Designing a nanobody against a DUF86 domain-containing protein

The target was a DUF86 domain-containing protein from Comamonadaceae: MLSRMQCDIVRECAGAVAVLTRELEDEGELFASPNTLRDVEAHLLAAAQTLAHLSPALQTRLGWIDWRGWEALRGALEADRRPRRDEVWYAVRALLPATVHLIEQLRRVEPVWFEIAY

The starting nanobody, numbered sequentially along its chain: EVQLVESGGGLVQPGGSLRLSCAASGFTLDDNTQIGWVRRAPGKGEELVARMFIGFKRTYYADSVKGRFTISADISKNTAYLQMNSLRVEDTAVYYCARNHFGFGGLPGEIIWGQGTLVTVSS

Here is the predicted structure of the unmutated complex.
Amino acid sequence: MLSRMQCDIVRECAGAVAVLTRELEDEGELFASPNTLRDVEAHLLAAAQTLAHLSPALQTRLGWIDWRGWEALRGALEADRRPRRDEVWYAVRALLPATVHLIEQLRRVEPVWFEIAY
Amino acid sequence: EVQLVESGGGLVQPGGSLRLSCAASGFTLDDNTQIGWVRRAPGKGEELVARMFIGFKRTYYADSVKGRFTISADISKNTAYLQMNSLRVEDTAVYYCARNHFGFGGLPGEIIWGQGTLVTVSS
């Protein structure tokens, strides 16, 4: 169940980010909205930290996920490195949604990864 | 009908170059698209060779091909490419292109795979 709970957290983060950003017309609005940006970055960091704790075997099976993009984002957010606008926008628009789609596809096709550790 | 069709494979000498094409039909390569190239060599498993996000110029290359291969796409032709330079015998494989679509709020889509194109690097 651990992998299932971890992946549920990532999906929930993606849902929260989608809600926070759905009325934005462009990336400029996000970066001009400090409270929204703080909340978005909190969810991105939670997702990044959760993904980092997936087993090596599961990460290998999800090889299409941009693991380097997540590691870069996590490092930038944890260390408060600047600038990071391009990394955050990439995460909102592509990295996080693509990651969720790949996880949910694996969940449908090979559900054993998300039930019991072997 | 949704499909990807690879072309451009063939026999080439070590040090040579090939350009693989992956033509999409039945859907558009758009900003919600991740496209990639996977290869299967005889007696070996699958290797993700290159992957890109259409909308973000974010690319991945396997260490085995970094600096020699370039993934790209031409949206106006609905086609992705793999430029393969400085080819080596170990690059011999069947090359498949594949697509993941990740639109907002949509159901997870199946990765769509092409039929594959054979690349043989031999003297």
């Amino acid at each position: 169940m651990l992998s299932r709970m971890q992946c549920d957290i990532v999906r929930e983060c993606a849902g929260a980010v989608a809600v926070l950003t759905r009325e934005l017309e462009d990336e400029g609005e996000l970066f001009a909205s400090p409270n929204t940006l703080r909340d978005v970055e909190a969810h991105l960091l939670a997702a990044a930290q959760t993904l980092a704790h997936l087993s090596p075997a599961l990460q290998t099976r999800l090889g299409w996920i941009d693991w380097r993009g997540w590691e870069a984002l996590r490092g930038a957010l944890e260390a408060d490195r600047r600038p990071r606008r391009d990394e955050v926008w990439y995460a909102v628009r592509a990295l996080l949604p693509a990651t969720v789609h790949l996880i949910e596809q694996l969940r449908r096709v090979e559900p054993v990864w998300f039930e019991i550790a072997y | 009908e949704v499909q990807l069709v690879e072309s451009g494979g063939g026999l080439v000498q070590p040090g040579g170059s090939l350009r693989l094409s992956c033509a999409a039909s039945g859907f558009t390569l758009d900003d919600n698209t991740q496209i990639g190239w996977v290869r299967r060599a005889p007696g070996k498993g699958e290797e993700l060779v290159a992957r890109m996000f259409i909308g973000f110029k974010r690319t991945y290359y396997a260490d085995s091909v970094k600096g020699r291969f370039t993934i790209s796409a031409d949206i106006s032709k609905n086609t992705a490419y793999l430029q393969m330079n400085s080819l080596r015998v170990e690059d011999t494989a069947v090359y498949y292109c594949a697509r993941n679509h990740f639109g907002f709020g949509g159901l997870p889509g199946e990765i769509i795979w092409g039929q594959g194109t054979l690349v043989t690097v031999s003297s």

All structures and changes in binding described here were predicted, and none was measured.

1. The substitutions p.Phe102Glu and p.Phe104Tyr in the binder's CDR3 ranked worse than the starting design. Phe102 had rested against target Ala94, Pro97, Ala98 and His101, and glutamate lost both alanines, suggesting that a charge suited this largely nonpolar patch poorly. Binder position 104 made little contact with either ring.

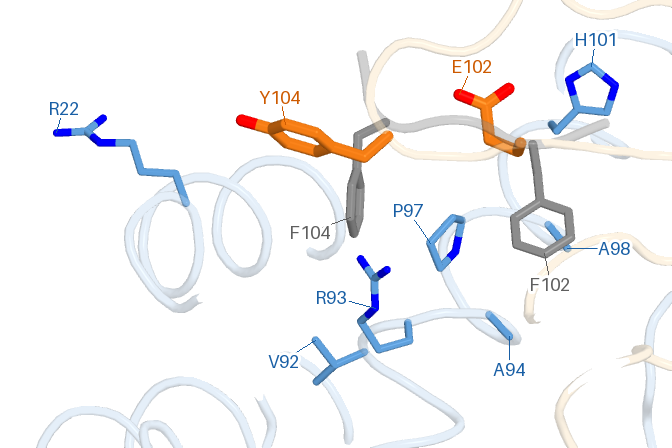
The p.Phe102Glu and p.Phe104Tyr sites, with old side chains in gray, new ones in orange, and target residues including Ala94, Pro97 and Ala98 in blue. Dashes in these pictures mark polar contacts in a single prediction; the text follows the consensus of the predictions, so the two can differ.

2. Combining p.Phe53Arg in CDR2 with p.Pro108Asn in CDR3 was expected to hurt greatly. No reliable binding pose emerged. Phe53 had nestled against target Tyr90, Ala94 and Ala98, so burying a charge there was a plausible cause, though an unconfirmed one.

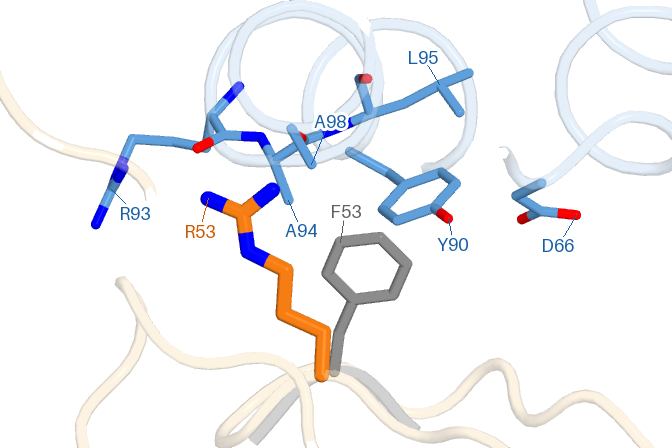
The p.Phe53Arg variant laid onto the earlier pose, near target Tyr90, Ala94 and Ala98.

3. With p.Phe53Ile and p.Pro108Asp, the design ranked worse. Isoleucine kept target Tyr90 but missed Ala94 and Ala98, perhaps for want of the ring's reach. The backbone hydrogen bond from binder position 108 moved from target Arg108 to His101, and binder Arg51 lost its salt bridge to target Asp66.

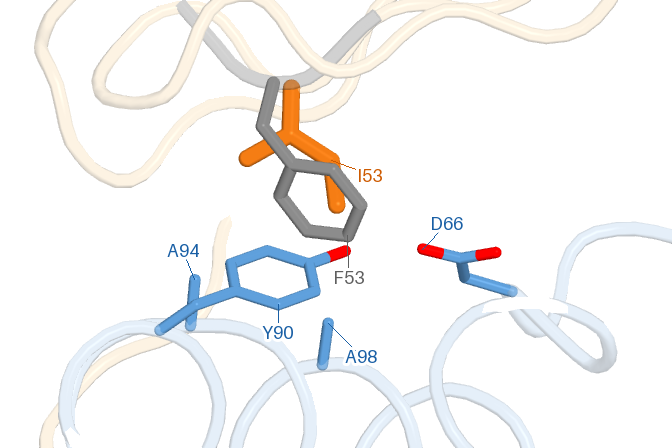
The p.Phe53Ile site with target Asp66, Tyr90, Ala94 and Ala98.

4. The pair p.Arg51Lys in CDR2 and p.Gly106Ser in CDR3 was expected to hurt. Lysine hydrogen-bonded to the backbone of target Gly63, Trp64 and Ile65 but lacked arginine's salt bridge to Asp66, which may have mattered more. Ser106 found no lasting partner.

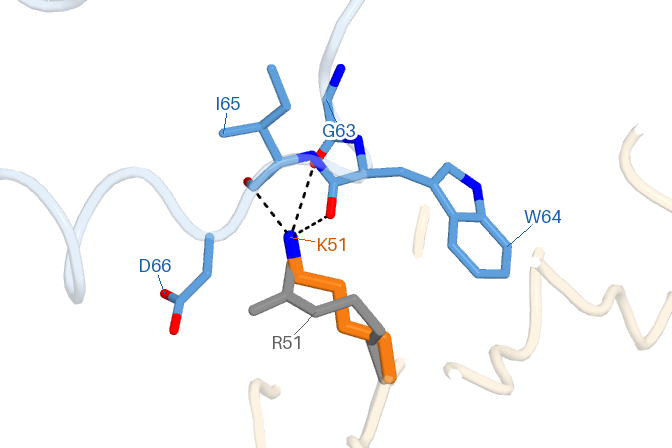
The p.Arg51Lys site beside the target loop from Gly63 to Asp66.

5. This round introduced p.Arg58Met in CDR2 with p.Phe104Met and ranked worse. Met58 lay against target Tyr90 as arginine had, while Met104 gave up only a glancing touch on target Arg93. These contacts did not explain the decline.

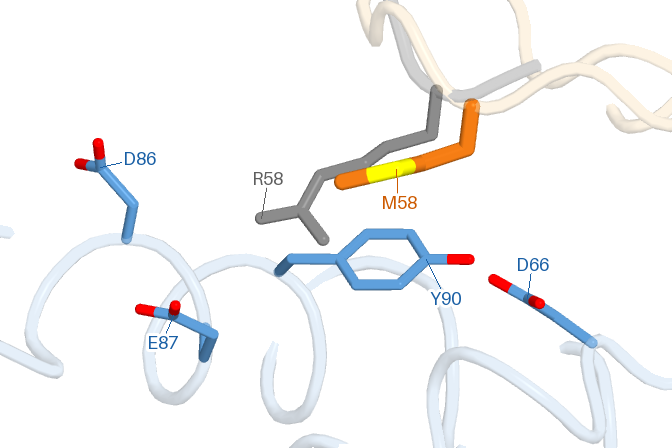
The p.Arg58Met site with target Asp66, Asp86, Glu87 and Tyr90.

6. A variant carrying p.Arg58Tyr and p.Phe102Val ranked far worse. Tyr58 retained target Tyr90, but the smaller Val102 no longer reached target Ala94. Thinner coverage of that helix or the lost positive charge may have outweighed a new salt bridge between binder Asp31 and target Arg93.

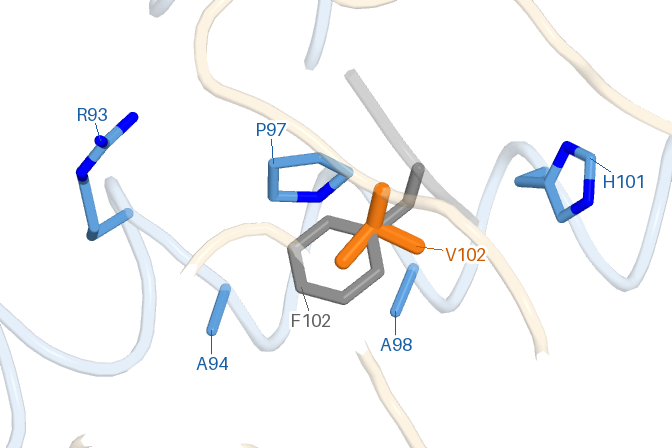
The p.Phe102Val site facing target Ala94, Pro97, Ala98 and His101.

7. In CDR3, p.His101Tyr and p.Pro108Gln were together expected to help, and both entered the running best. Binder Tyr101 kept the backbone hydrogen bond to target His101, whereas Gln108 lost proline's backbone bond to target Arg108. Binder Asn100 gained contact with target Trp64 and a hydrogen bond to target His101, so the benefit may have come from the loop settling differently.

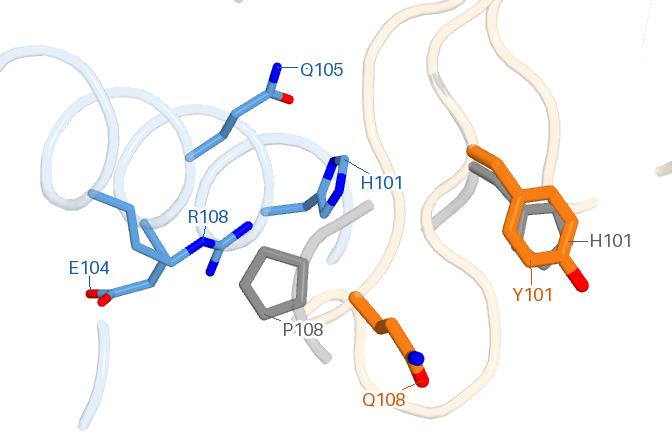
The p.Pro108Gln and p.His101Tyr sites with target His101, Glu104, Gln105 and Arg108.

8. The CDR2 substitutions p.Phe56Ile and p.Arg58Tyr ranked far worse than the new running best. Phe56 had spanned target Tyr90, Arg93 and Ala94, while isoleucine reached only Tyr90, which Tyr58 also touched. Binder Gln34 lost a hydrogen bond too. The missing Phe56 ring probably mattered, but Tyr58 had now appeared in two large declines and could have shared the blame.

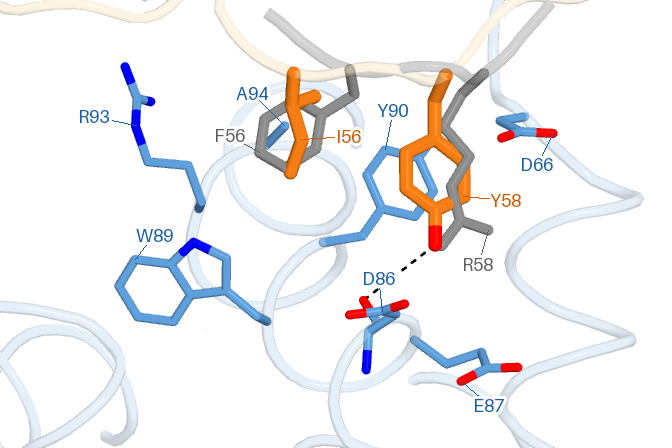
The p.Phe56Ile and p.Arg58Tyr sites near target Trp89, Tyr90, Arg93 and Ala94.

9. Adding p.Gln108Val and p.Ile111Arg in CDR3 gave a design that ranked better and became the running best. Where Gln108 had merely grazed target His101, valine leaned on Glu104. Ile111 had rested on target Gln105, whereas arginine hydrogen-bonded to it and also reached Trp64, a good use of a long side chain with a polar tip. The backbone of binder Gly109 also bonded to target Arg108.

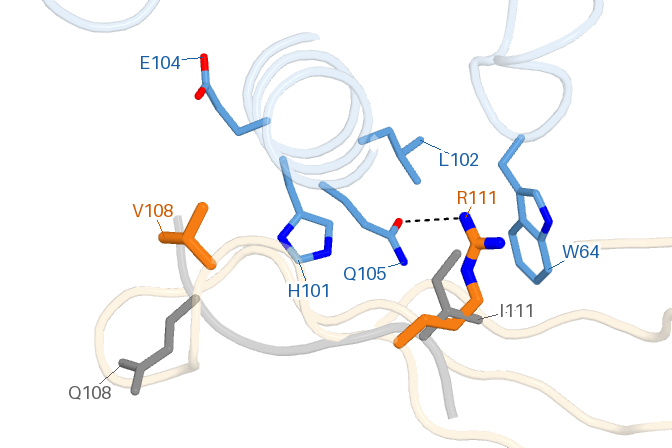
The p.Ile111Arg and p.Gln108Val sites with target Trp64, Glu104 and Gln105.

10. Together, p.Val108Pro and p.Arg111Met were expected to make little difference and were not kept. Proline preserved the contact with target Glu104. Methionine still reached target Trp64 and made a backbone hydrogen bond with Gln105, suggesting that binder position 111 did not require a charge.

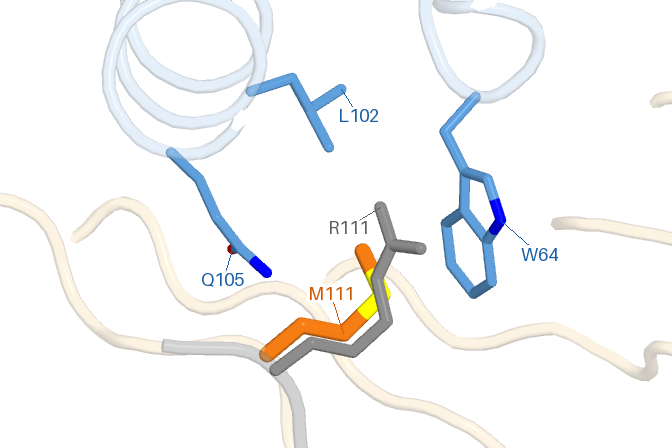
The p.Arg111Met site with target Trp64, Leu102 and Gln105.

11. Pairing p.Gln34Tyr in CDR1 with p.Asn100His in CDR3 was expected to hurt considerably. Both rings touched more of the target, including Ala98 and Leu102, but Gln34's hydrogen bond to the target Trp64 backbone disappeared. So did the binder's Arg51 salt bridge and its backbone bonds from Tyr101 and Gly109. The added bulk may have displaced these polar pairings.

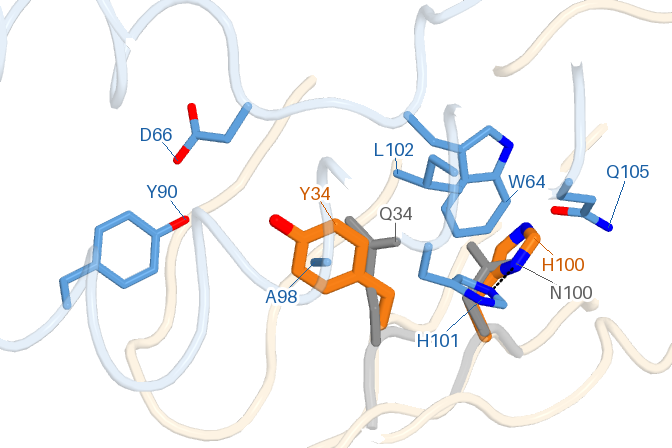
The p.Asn100His and p.Gln34Tyr sites near target Trp64, Ala98, His101 and Leu102.

12. The round with p.Asp31Gly in CDR1 and p.Asn100Gly ranked far worse. Asp31 had only brushed target Arg93, and Asn100 had sat against target His101. The variant could not be placed with confidence, possibly because two glycines left the loops too flexible.

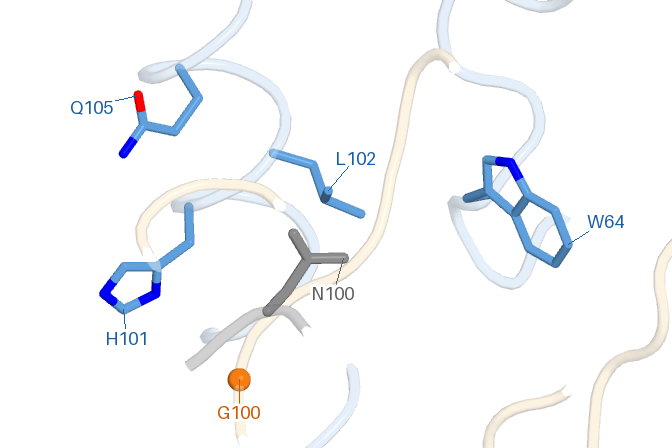
The p.Asn100Gly site with target Trp64, His101, Leu102 and Gln105.

13. Restoring two starting residues through p.Val108Pro and p.Arg111Ile was expected to hurt. Proline made scant contact, and isoleucine touched target Gln105 without hydrogen-bonding to it or reaching Trp64. This variant differed from that of round 10 only at position 111, which pointed to a preference for a long, flexible side chain over a short, branched one.

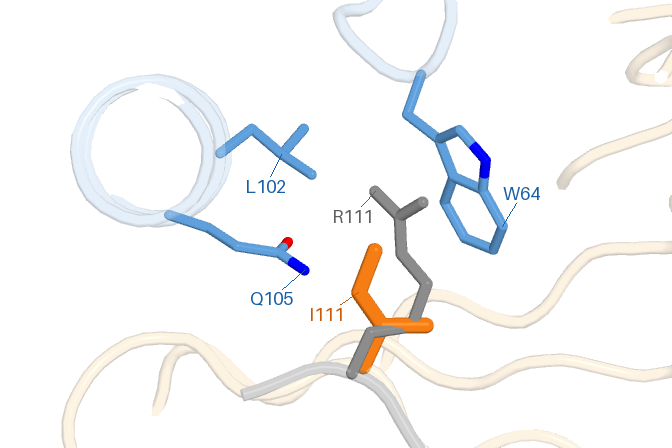
The p.Arg111Ile site with target Trp64, Leu102 and Gln105.

14. With p.Asn100Leu and p.Arg111Ile, the nanobody ranked far worse. Its pose was too uncertain for contacts to be read. Ile111 had been compatible with a defined pose before, so suspicion fell on Leu100, which resembles asparagine in size but cannot form side-chain hydrogen bonds.

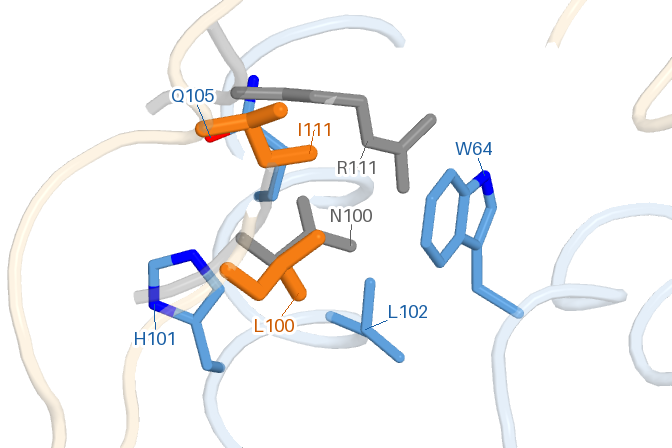
The p.Arg111Ile and p.Asn100Leu sites near target Trp64, His101, Leu102 and Gln105.

15. The combination of p.Phe56Gln and, in CDR3, p.Ala98Trp was expected to hurt badly. No dependable complex was obtained. Glutamine removed the ring covering target Tyr90, Arg93 and Ala94, while tryptophan added bulk where binder Ala98 already met target Trp64. Either could have disrupted the fit.

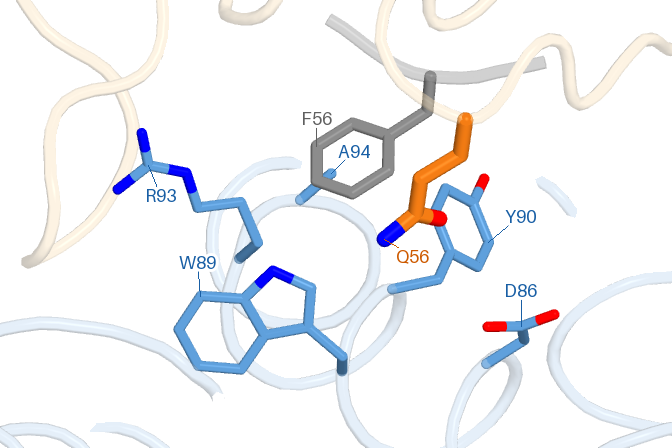
The p.Phe56Gln site with target Trp89, Tyr90, Arg93 and Ala94.

16. A design with p.Ile35Leu in CDR1 and p.Phe102Trp ranked about level with the running best, which stayed in place. Binder position 35 remained at the fringe of target Trp64. Trp102 covered the same target residues as phenylalanine, suggesting room for either aromatic side chain.

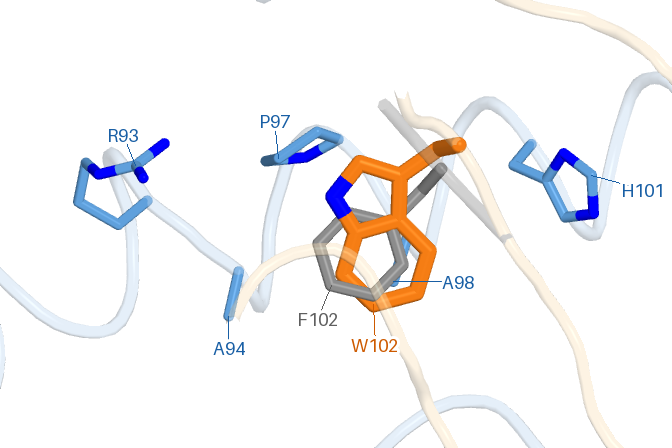
The p.Phe102Trp site facing target Ala94, Pro97, Ala98 and His101.

17. The substitutions p.Gln34Ile in CDR1 and p.Gly109Thr in CDR3 ranked better, and both were kept. Ile34 gave up glutamine's hydrogen bond but offered target Trp64 a nonpolar surface. The backbone bond from binder position 109 switched from target Arg108 to Gln105. In CDR2, Arg58 gained a salt bridge to target Asp66, Phe56 reached target Trp89, and Phe53 traded target Tyr90 for Asp66. The gain may have reflected this wider adjustment, and neither substitution could be credited alone.

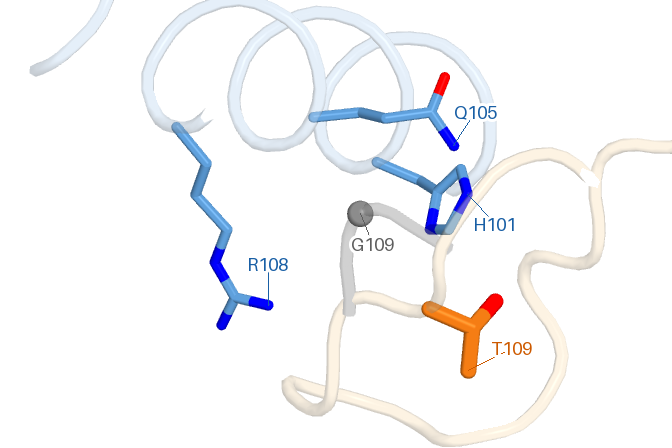
The p.Gly109Thr site with target His101, Gln105 and Arg108.

The best design overall came from round 17 and ranked far better than the start, with a confidently predicted interface. Its net substitutions were p.Gln34Ile, p.His101Tyr, p.Pro108Val, p.Gly109Thr and p.Ile111Arg.

Its sequence: EVQLVESGGGLVQPGGSLRLSCAASGFTLDDNTIIGWVRRAPGKGEELVARMFIGFKRTYYADSVKGRFTISADISKNTAYLQMNSLRVEDTAVYYCARNYFGFGGLVTERIWGQGTLVTVSS

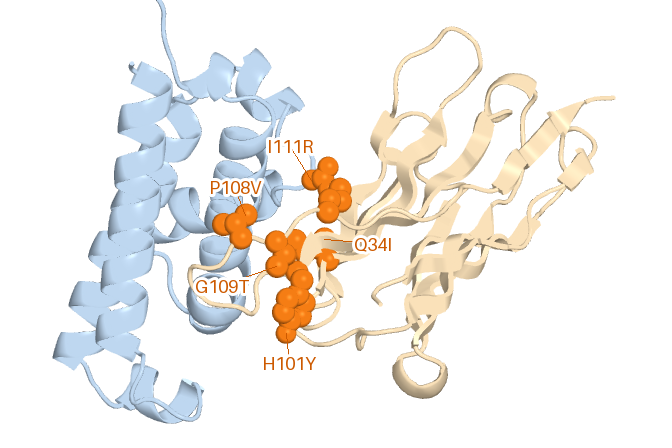
The final complex, with the target in pale blue, the binder in pale orange and side chains that differ from the start as orange spheres.

The predictions favored aromatic rings at binder positions 53, 56 and 102, spread over the target's helical surface from Trp89 to His101. They also favored arginines at binder positions 51 and 58, beside target Asp66. Target Trp64 was best surrounded by binder Ile34, Leu48, Arg51, a small Ala98, a polar Asn100 and a long side chain at 111, either arginine or methionine. Binder Tyr101, Val108 and Thr109 supplied backbone hydrogen bonds, so loop shape may have counted as much as side-chain chemistry there.

Because substitutions came in pairs, the warnings were inferences. The predictions disfavored designs that replaced those three rings with smaller or charged residues, removed either CDR2 arginine, replaced Asn100, or crowded target Trp64 with new rings.